Side-chain replacements in a minibinder against a uracil-DNA glycosylase family protein

A tyrosine, able both to stack against side chains and to form hydrogen bonds, stood out at the chosen site on this uracil-DNA glycosylase family protein from Sphingomonadales. All structures and binding outcomes described here were computed, not measured.

Target sequence: MNDRERVCADVIAQTHEFYRNHHLALKERGYQVMYGPPIYRPDFFFIGFQPGGDHSTDQHTSAAGLQRWPEFSYYATEAWHLAAAMQKMFDVETLRRSTGSNAIFFRAPSMQRYYDETPVDLMVEIDRFCRTNLLKIIDVLEPKVIVAIGFSALAQFGPSYSIVTSPKGRTLVQLGTIGDRRALATLHLSGARISDPDRAEIARYLMSTLDEVH

Starting binder, 91 residues: MSEELYKEMKKKAKKEIKKLKGVDEDSKKEAEEQIDDSDVNFDDDVVDVFFTYFRGLLLELDLDEKIKIKQNKKINKGRKKYRKEFRKLLK

Structure prediction before any mutation:
């Protein structure tokens, strides 16, 4: 196992232990850290706010031990709403060279439910834990382009600025930083209503940004 | 438009920064400048984006544990208040 895999596996192991210590307060909903393999210099590193779903509909068991990553990026292979939206925007080879995670590793049905149901002292611990460990993953993988899915996923890491707008003035892409690295954010690609022209402009801008990186 | 609501949230966040105990004045000044420089208008979810940003900013200030908990309780109350106000503006 190379050093990148070791770092990512260690983050997953620590996340498992954190979850086991707090699973009742986290409503037994589970966690998800890696959405693809620990690719060095992935084309995109996607960051959502947190894994969606309910324990009864999306579970990760560790019967054989620690949860690991999928063999191929979920964004390239899966049919769930976000993956399907990305498959309309990017070719499959770009998605296969991409990976991702979330700002918060612990599953909740929505951001609103997470904020309403999670004890405040635990949220402070979660914020610190997830930020530290997400940065470890990003630092070891050295992504070409970091893309937050939904503006809230970028906002936790610092200020951001609108850099692409629709003709009607709607923000399509923001620029900010995550751990001293340049990061972009888009509207939530499956959760927000996005016209076909606006979706095409987001995809064009992201691909243009990728083409400018070594 | 929600610009007045966004400016009000910025003003209240800066007031909370000024009240913080155990934080040096240079760190407070930097945090307030970051809030002022955060000038992004997000029509659909500005409240959630702003309070997520503010939680992250507070995390960087190395606050005492009791102060962190107190500030996060205020954030939760503020988030609920401003979400209600924002929904009225969208009607």
């Amino acid at each position: 196992m190379n050093d990148r895999e070791r770092v990512c596996a260690d983050v997953i192991a620590q996340t498992h232990e954190f979850y086991r210590n707090h699973h009742l307060a986290l409503k037994e909903r589970g966690y998800q850290v890696m959405y693809g393999p620990p690719i060095y210099r992935p084309d995109f590193f996607f960051i959502g706010f947190q894994p969606g779903g309910d324990h009864s509909t999306d579970q990760h068991t560790s019967a054989a031990g620690l949860q690991r990553w999928p063999e191929f990026s979920y964004y390239a292979t899966e049919a769930w709403h976000l993956a399907a939206a990305m498959q309309k925007m990017f070719d499959v080879e770009t998605l296969r060279r991409s990976t991702g995670s979330n700002a918060i590793f612990f599953r909740a049905p929505s951001m609103q439910r997470y904020y309403d149901e999670t004890p405040v002292d635990l949220m402070v611990e979660i914020d610190r834990f997830c930020r530290t460990n997400l940065l470890k993953i990003i630092d070891v993988l050295e992504p070409k382009v970091i893309v937050a899915i939904g503006f809230s996923a970028l906002a936790q890491f610092g200020p951001s600025y609108s850099i692409v707008t629709s003709p009607k003035g709607r923000t399509l892409v923001q620029l900010g930083t995550i751990g001293d690295r340049r990061a972009l954010a888009t509207l939530h690609l499956s959760g927000a209503r996005i016209s076909d022209p606006d979706r095409a402009e987001i995809a064009r801008y992201l691909m243009s940004t990728l083409d400018e990186v070594h | 438009m929600s610009e007045e609501l966004y400016k009000e949230m910025k003003k209240k966040a800066k007031k909370e920064i000024k009240k913080l105990k155990g934080v040096d004045e240079d760190s407070k000044k930097e945090a307030e400048e970051q809030i002022d420089d955060s000038d992004v208008n997000f029509d659909d979810d500005v409240v959630d984006v702003f309070f997520t940003y503010f939680r992250g900013l507070l995390l960087e200030l190395d606050l005492d544990e009791k102060i962190k908990i107190k500030q996060n309780k205020k954030i939760n109350k503020g988030r609920k208040k401003y979400r209600k106000e924002f929904r009225k503006l969208l009607k």

The tyrosine was the target's Y115. The binder met the site mainly with its third and fourth helices and a preceding loop. Below, residues numbered above 100 belong to the target and all others to the binder. Each candidate was made from the baseline, the best design up to that point, and compared with it.

1. The candidate changed T to N at position 52, in the third helix, where threonine hydrogen-bonded to the target's Y115 and lay against A155 and Q156. Checked in silico, it looked like an upgrade and became the baseline. Asparagine kept the bond to Y115 and added one to the backbone of S152. Its amide probably bridged the two, although contacts elsewhere also shifted.

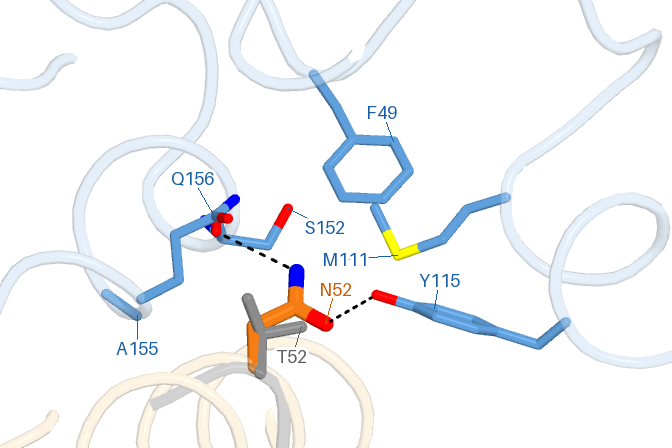
T to N at position 52 near Y115 and S152, with the old side chain gray, the new one orange and target residues blue. Here and below, any dashes link polar atoms that lie close in one sampled model; only those that persist from model to model count as bonds in the text.

2. Replacing R with Q at position 83 shortened a fourth-helix side chain that rested on the target's Q112. Predicted affinity turned out about the same, and the baseline stayed. Glutamine only grazed Q112, suggesting that this contact contributed little.

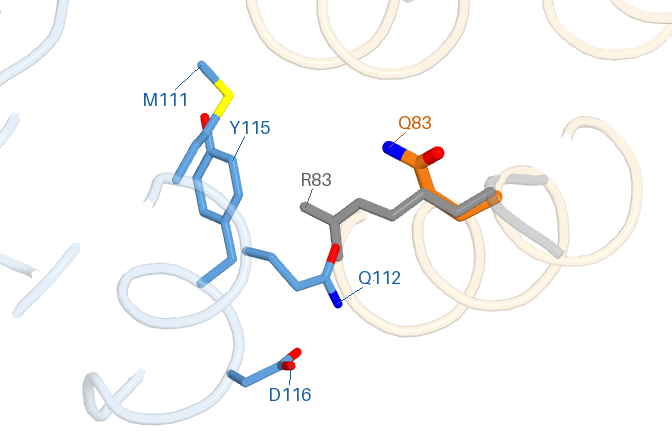
R to Q at position 83, near Q112 and Y115.

3. Three replacements came together: D to E at position 43, L to Y at 59 and E to D at 65. The acids formed salt bridges with the target's R170 and R128, respectively, and leucine touched R131. The computed outcome against the baseline was a gain, and all three were carried forward. Both bridges survived, E43 also leaned on R170, and Y59 spread across D127, R128 and R131. An aromatic ring can suit arginine-rich surfaces, but no replacement could be credited alone.

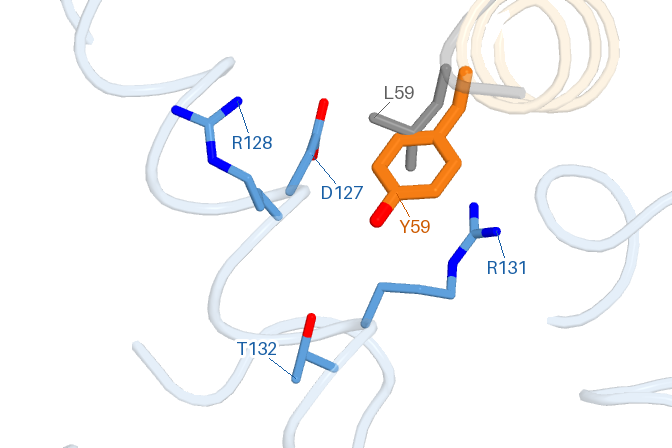
L to Y at position 59, near D127, R128 and R131.

4. This candidate changed Y to L at position 53, I to L at 69 and R to H at 79. The old residues touched the target's A155, G158 and P159; V120 and D121; and Y115, respectively. In silico it looked like a wash, and the baseline stood. The new residues kept those contacts except A155. Added contacts along P159 to Y161 may have offset the loss of salt bridges to D127, R128 and R131.

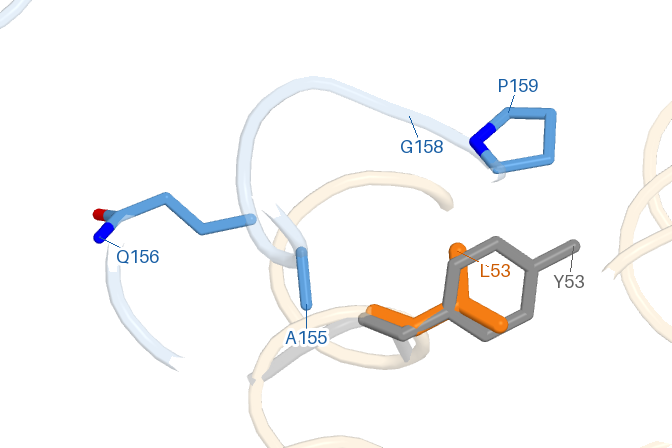
Y to L at position 53, near A155, G158 and P159.

5. The replacements were D to S at position 37, R to F at 55 and R to E at 79. D37 grazed the target's Y161, both arginines lay against Y115, and R55 also paired with D127. Predicted affinity fell sharply, and the candidate was dropped. It could not be placed reliably on the target. Phenylalanine cannot form the bridge to D127, a plausible cause, though the other changes may have contributed.

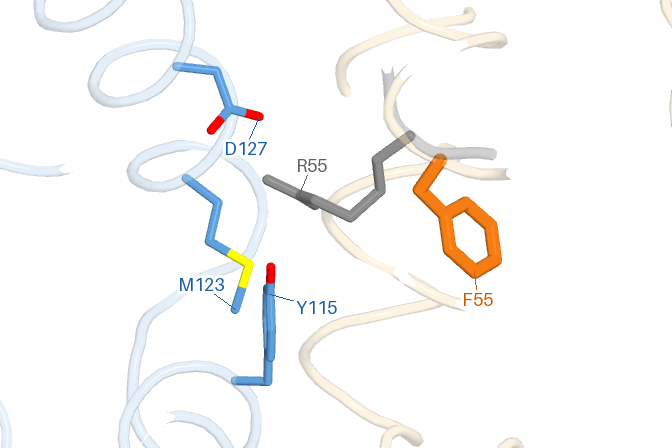
R to F at position 55, overlaid on the baseline pose near Y115, M123 and D127.

6. Here V became I at position 49, Y became I at 53 and R became A at 83. Valine had touched the target's F151 and S152, tyrosine A155, G158 and P159, and arginine had hydrogen-bonded to Q112. The modelled result was a large loss, so the baseline remained. I49 retained only S152, I53 only A155, and A83 had no lasting partner. Thinner packing may have outweighed new contacts along P159 to Y161.

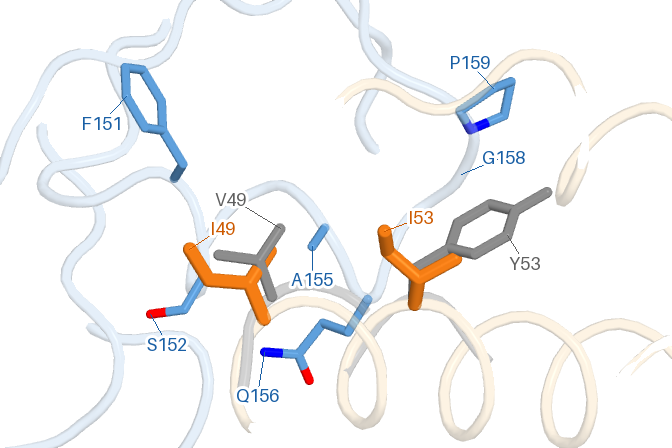
V to I at position 49 and Y to I at 53, near F151, S152, A155 and P159.

7. The candidate combined V to A at position 40, D to S at 65 and N to I at 76. V40 had no regular partner, D65 paired with the target's R128, and N76 brushed Y115, V120 and M123. Checked in silico, it looked like a severe downgrade and was set aside. No dependable pose emerged. Losing the charge opposite R128 was one possible cause among three.

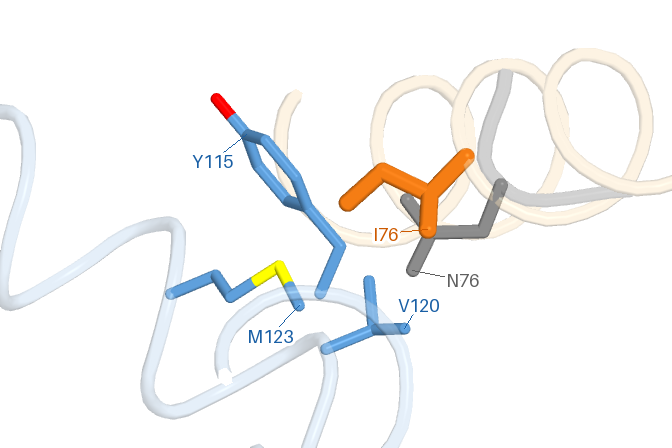
N to I at position 76, overlaid on the baseline pose near Y115, V120 and M123.

8. Changing D to E at position 39 lengthened a loop residue that lightly touched the target's S160, Y161, S162 and Q174. Predicted affinity was essentially unchanged, and aspartate stayed. Glutamate still grazed S162 and Q174, so either acid seemed acceptable beside this polar edge.

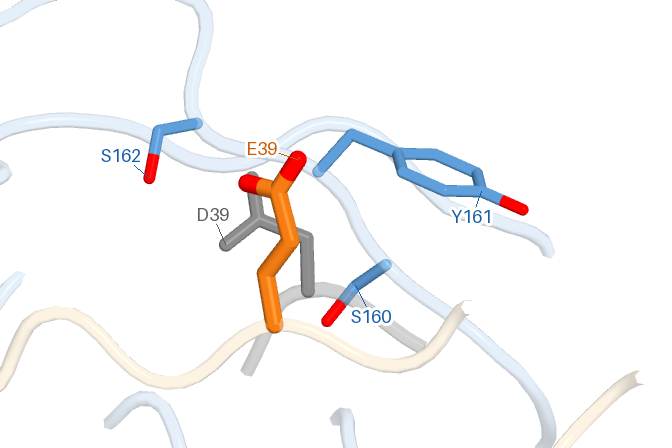
D to E at position 39, near S160, Y161 and S162.

9. This candidate changed N to M at position 52, R to Y at 55 and N to W at 72. N52 bonded to the target's Y115 and S152, R55 engaged Y115 and D127, and N72 skimmed V120 and V124. Relative to the baseline, the computed outcome was a heavy loss, and nothing was kept. The binder's placement was uncertain. Removing an amide and a charge together probably dismantled the polar network around Y115, though tryptophan's bulk could also have interfered.

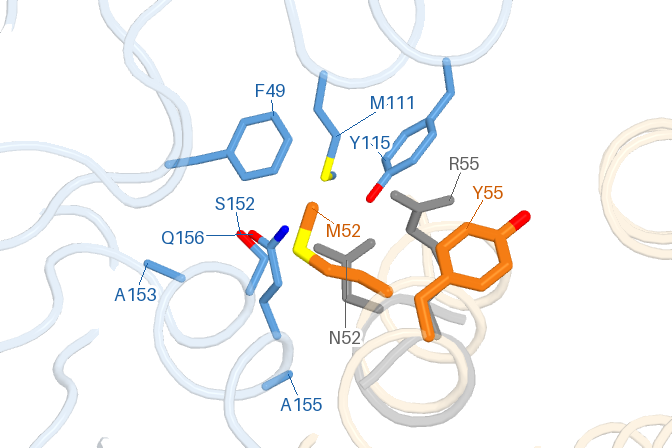
N to M at position 52 and R to Y at 55, near Y115, S152 and Q156.

10. The replacements were N to S at position 41, R to F at 55 and N to W at 72. N41 lay against the target's F151 and T171, R55 met Y115 and D127, and N72 lightly touched V120 and V124. In silico this looked like a major downgrade, with no trustworthy pose, and it was discarded. Every aromatic tried at 55 had now accompanied a large predicted loss, though never as the sole change.

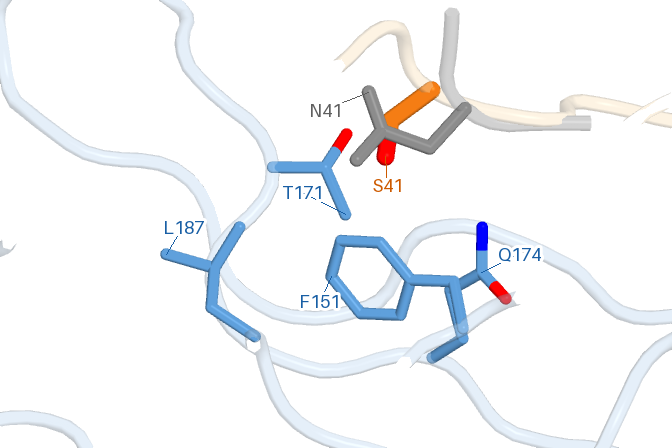
N to S at position 41, near F151, T171 and Q174.

11. Replacing D with I at position 39 put a hydrocarbon where aspartate had skirted the target's S160 to S162 and Q174. Predicted affinity turned out far lower, and aspartate was retained. Isoleucine found no stable contact, the binder shifted, and both the N41 contact with T171 and the R55 bridge to D127 disappeared. Since glutamate was tolerated, this position probably needed polarity or negative charge.

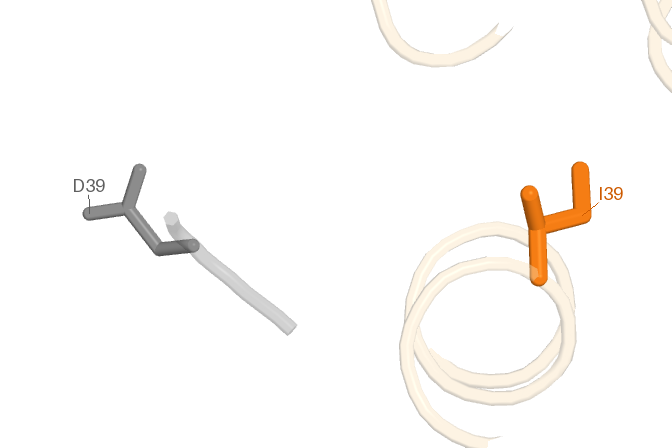
D to I at position 39, with the old binder overlaid on the new pose and no target residue near enough to draw.

12. The candidate changed K to F at position 73, where lysine rested on the target's V120. The modelled outcome against the baseline was a large loss, and lysine stayed. No reliable complex formed. A flexible chain may have fitted beside the valine where a rigid ring could not.

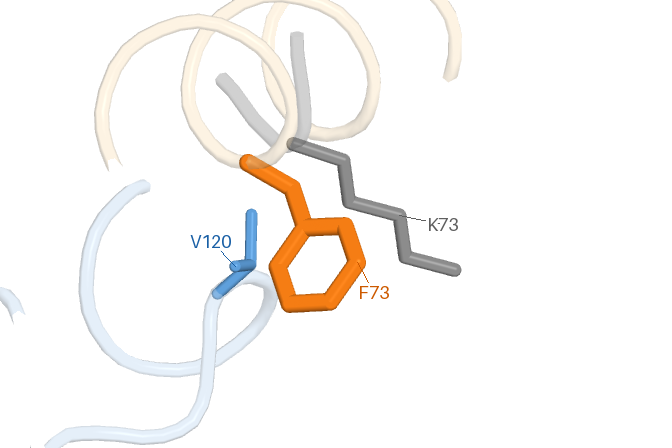
K to F at position 73, overlaid on the baseline pose near V120.

13. One helical turn away, I became F at position 69, which touched the target's V120 and D121. Checked in silico, this looked like a steep downgrade and was rejected. Phenylalanine touched the same residues, so the contacts did not explain the result.

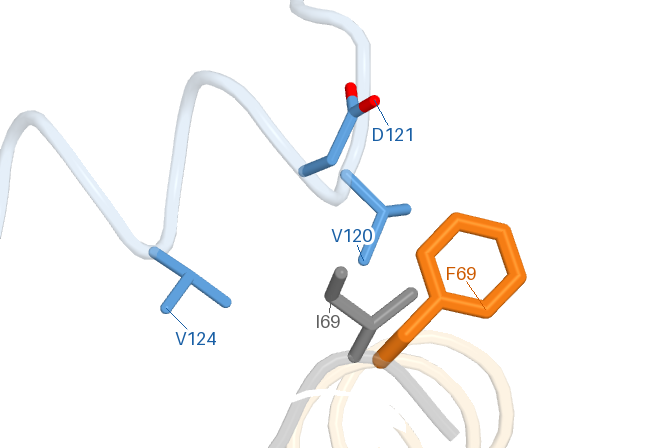
I to F at position 69, near V120, D121 and V124.

14. This candidate changed N to L at both 41 and 52, and D to M at 65. The old residues engaged the target's F151 and T171; Y115 and S152; and R128, respectively. Predicted affinity dropped greatly, and the baseline was kept. The pose was unresolved. These nonpolar side chains could supply neither the hydrogen bonds nor the salt bridge, which probably mattered, although their effects were not separated.

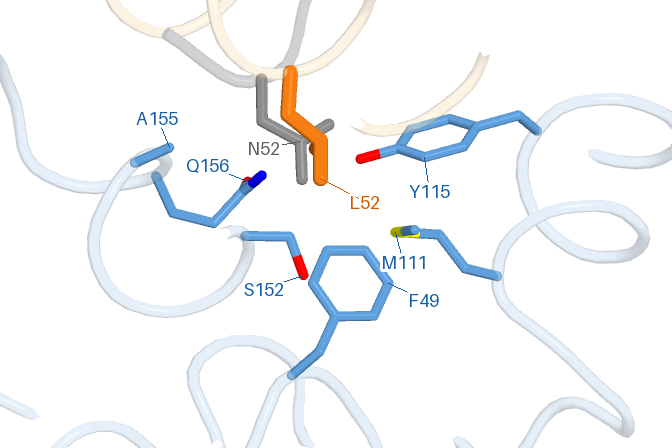
N to L at position 52, near Y115, S152 and Q156.

15. Changing Y to P at position 59 removed the ring covering the target's D127, R128 and R131. The computed outcome was a large loss relative to the baseline, which stood. No convincing pose was found. Proline lacks a backbone hydrogen-bond donor and probably distorted the third helix, besides offering less surface.

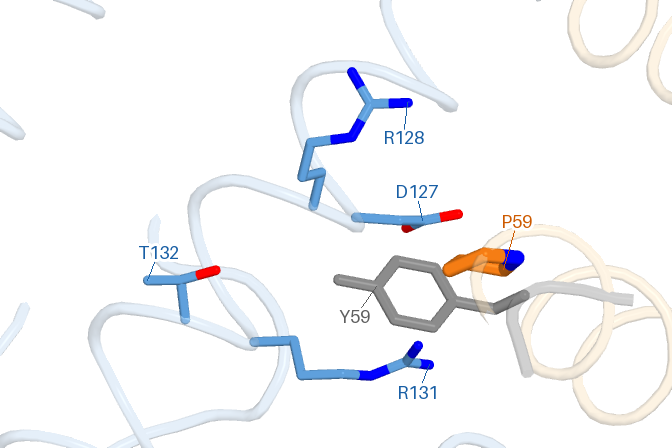
Y to P at position 59, near D127, R128 and R131.

16. The candidate changed Y to M at position 53, against the target's A155, G158 and P159. In silico it looked like an upgrade, and it became the baseline. Methionine itself packed only on A155, while Q34 reached P159 and N52 reached Q156. Its flexible, unbranched chain may have let neighbors settle closer, though candidate 6 had gained the same Q34 contact without an overall benefit.

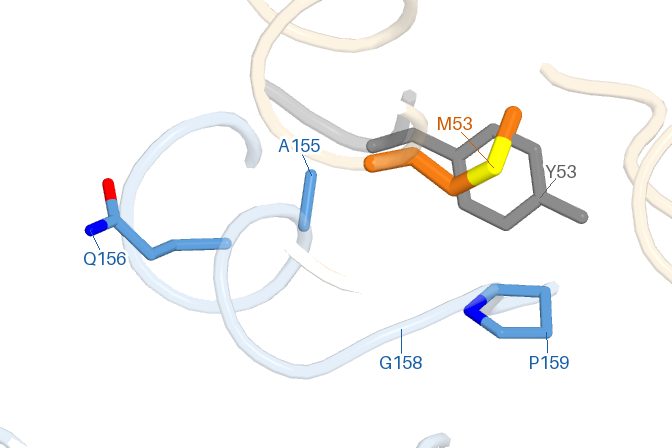
Y to M at position 53, near A155, Q156 and P159.

17. Replacing K with Q at position 80 removed the charge paired with the target's D116. Predicted affinity turned out much the same, and lysine stayed. Glutamine hydrogen-bonded to D116 instead, apparently an adequate substitute.

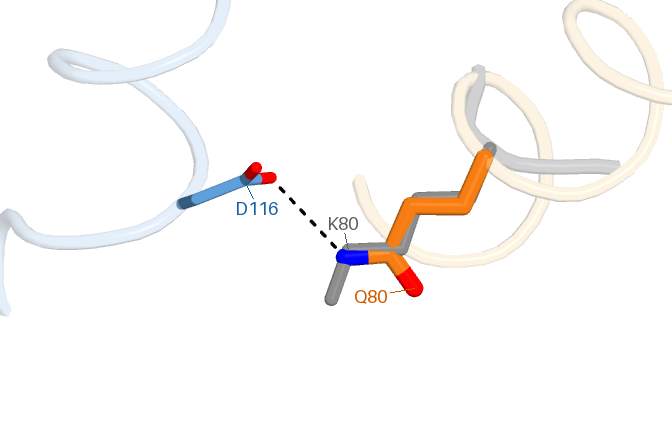
K to Q at position 80, near D116.

18. The candidate changed N to P at position 41, in the loop, where asparagine now only grazed the target's T171. The computed outcome against the baseline was a gain, and proline was kept. It nestled against F151, T171 and Q174, while D39 gained hydrogen bonds to S160 and S162. Proline probably stiffened the loop in a favorable shape, outweighing contacts lost to Q112, A155 and Q156.

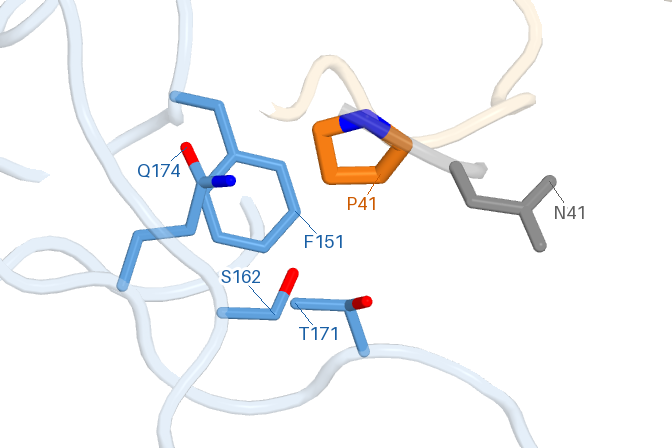
N to P at position 41, near F151, S162, T171 and Q174.

Candidate 18 was the best overall, with a confidently modelled interface and predicted binding far better than the start. It carried the new residues P41, E43, N52, M53, Y59 and D65.

Final binder: MSEELYKEMKKKAKKEIKKLKGVDEDSKKEAEEQIDDSDVPFEDDVVDVFFNMFRGLLYELDLDDKIKIKQNKKINKGRKKYRKEFRKLLK

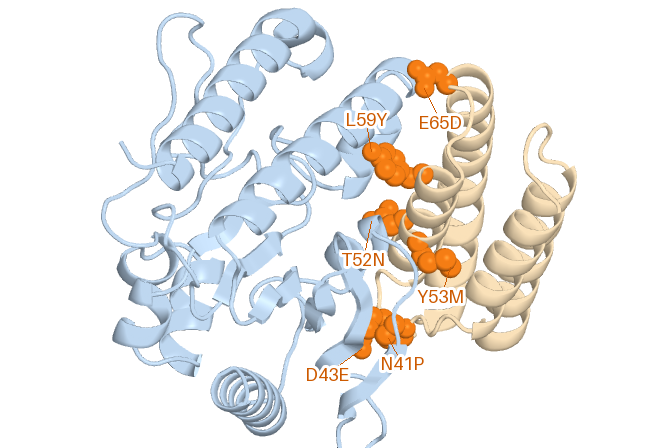
The final complex, with the target pale blue, the binder pale orange and side chains that differ from the start as orange spheres.

The predictions favored a polar center around the target's Y115: asparagine at binder position 52 to bridge Y115 and S152, and arginine at 55 to reach D127. The best design faced R128, R131 and R170 with acids at 65, 60 and 43, and laid tyrosine at 59 across the first two. The loop did best with proline at 41 against F151 and an acid at 39 beside S160 and S162. Moderate nonpolar side chains suited the rest, with valine at 49, methionine at 53 and isoleucine at 69, while positions 80 and 83 tolerated glutamine.

The predictions argued against phenylalanine at 69 or 73, isoleucine at 39 and proline at helical position 59. Less certainly, because these came only in combinations, they also disfavored aromatics at 55 or 72, nonpolar residues at 52 and loss of the acid at 65.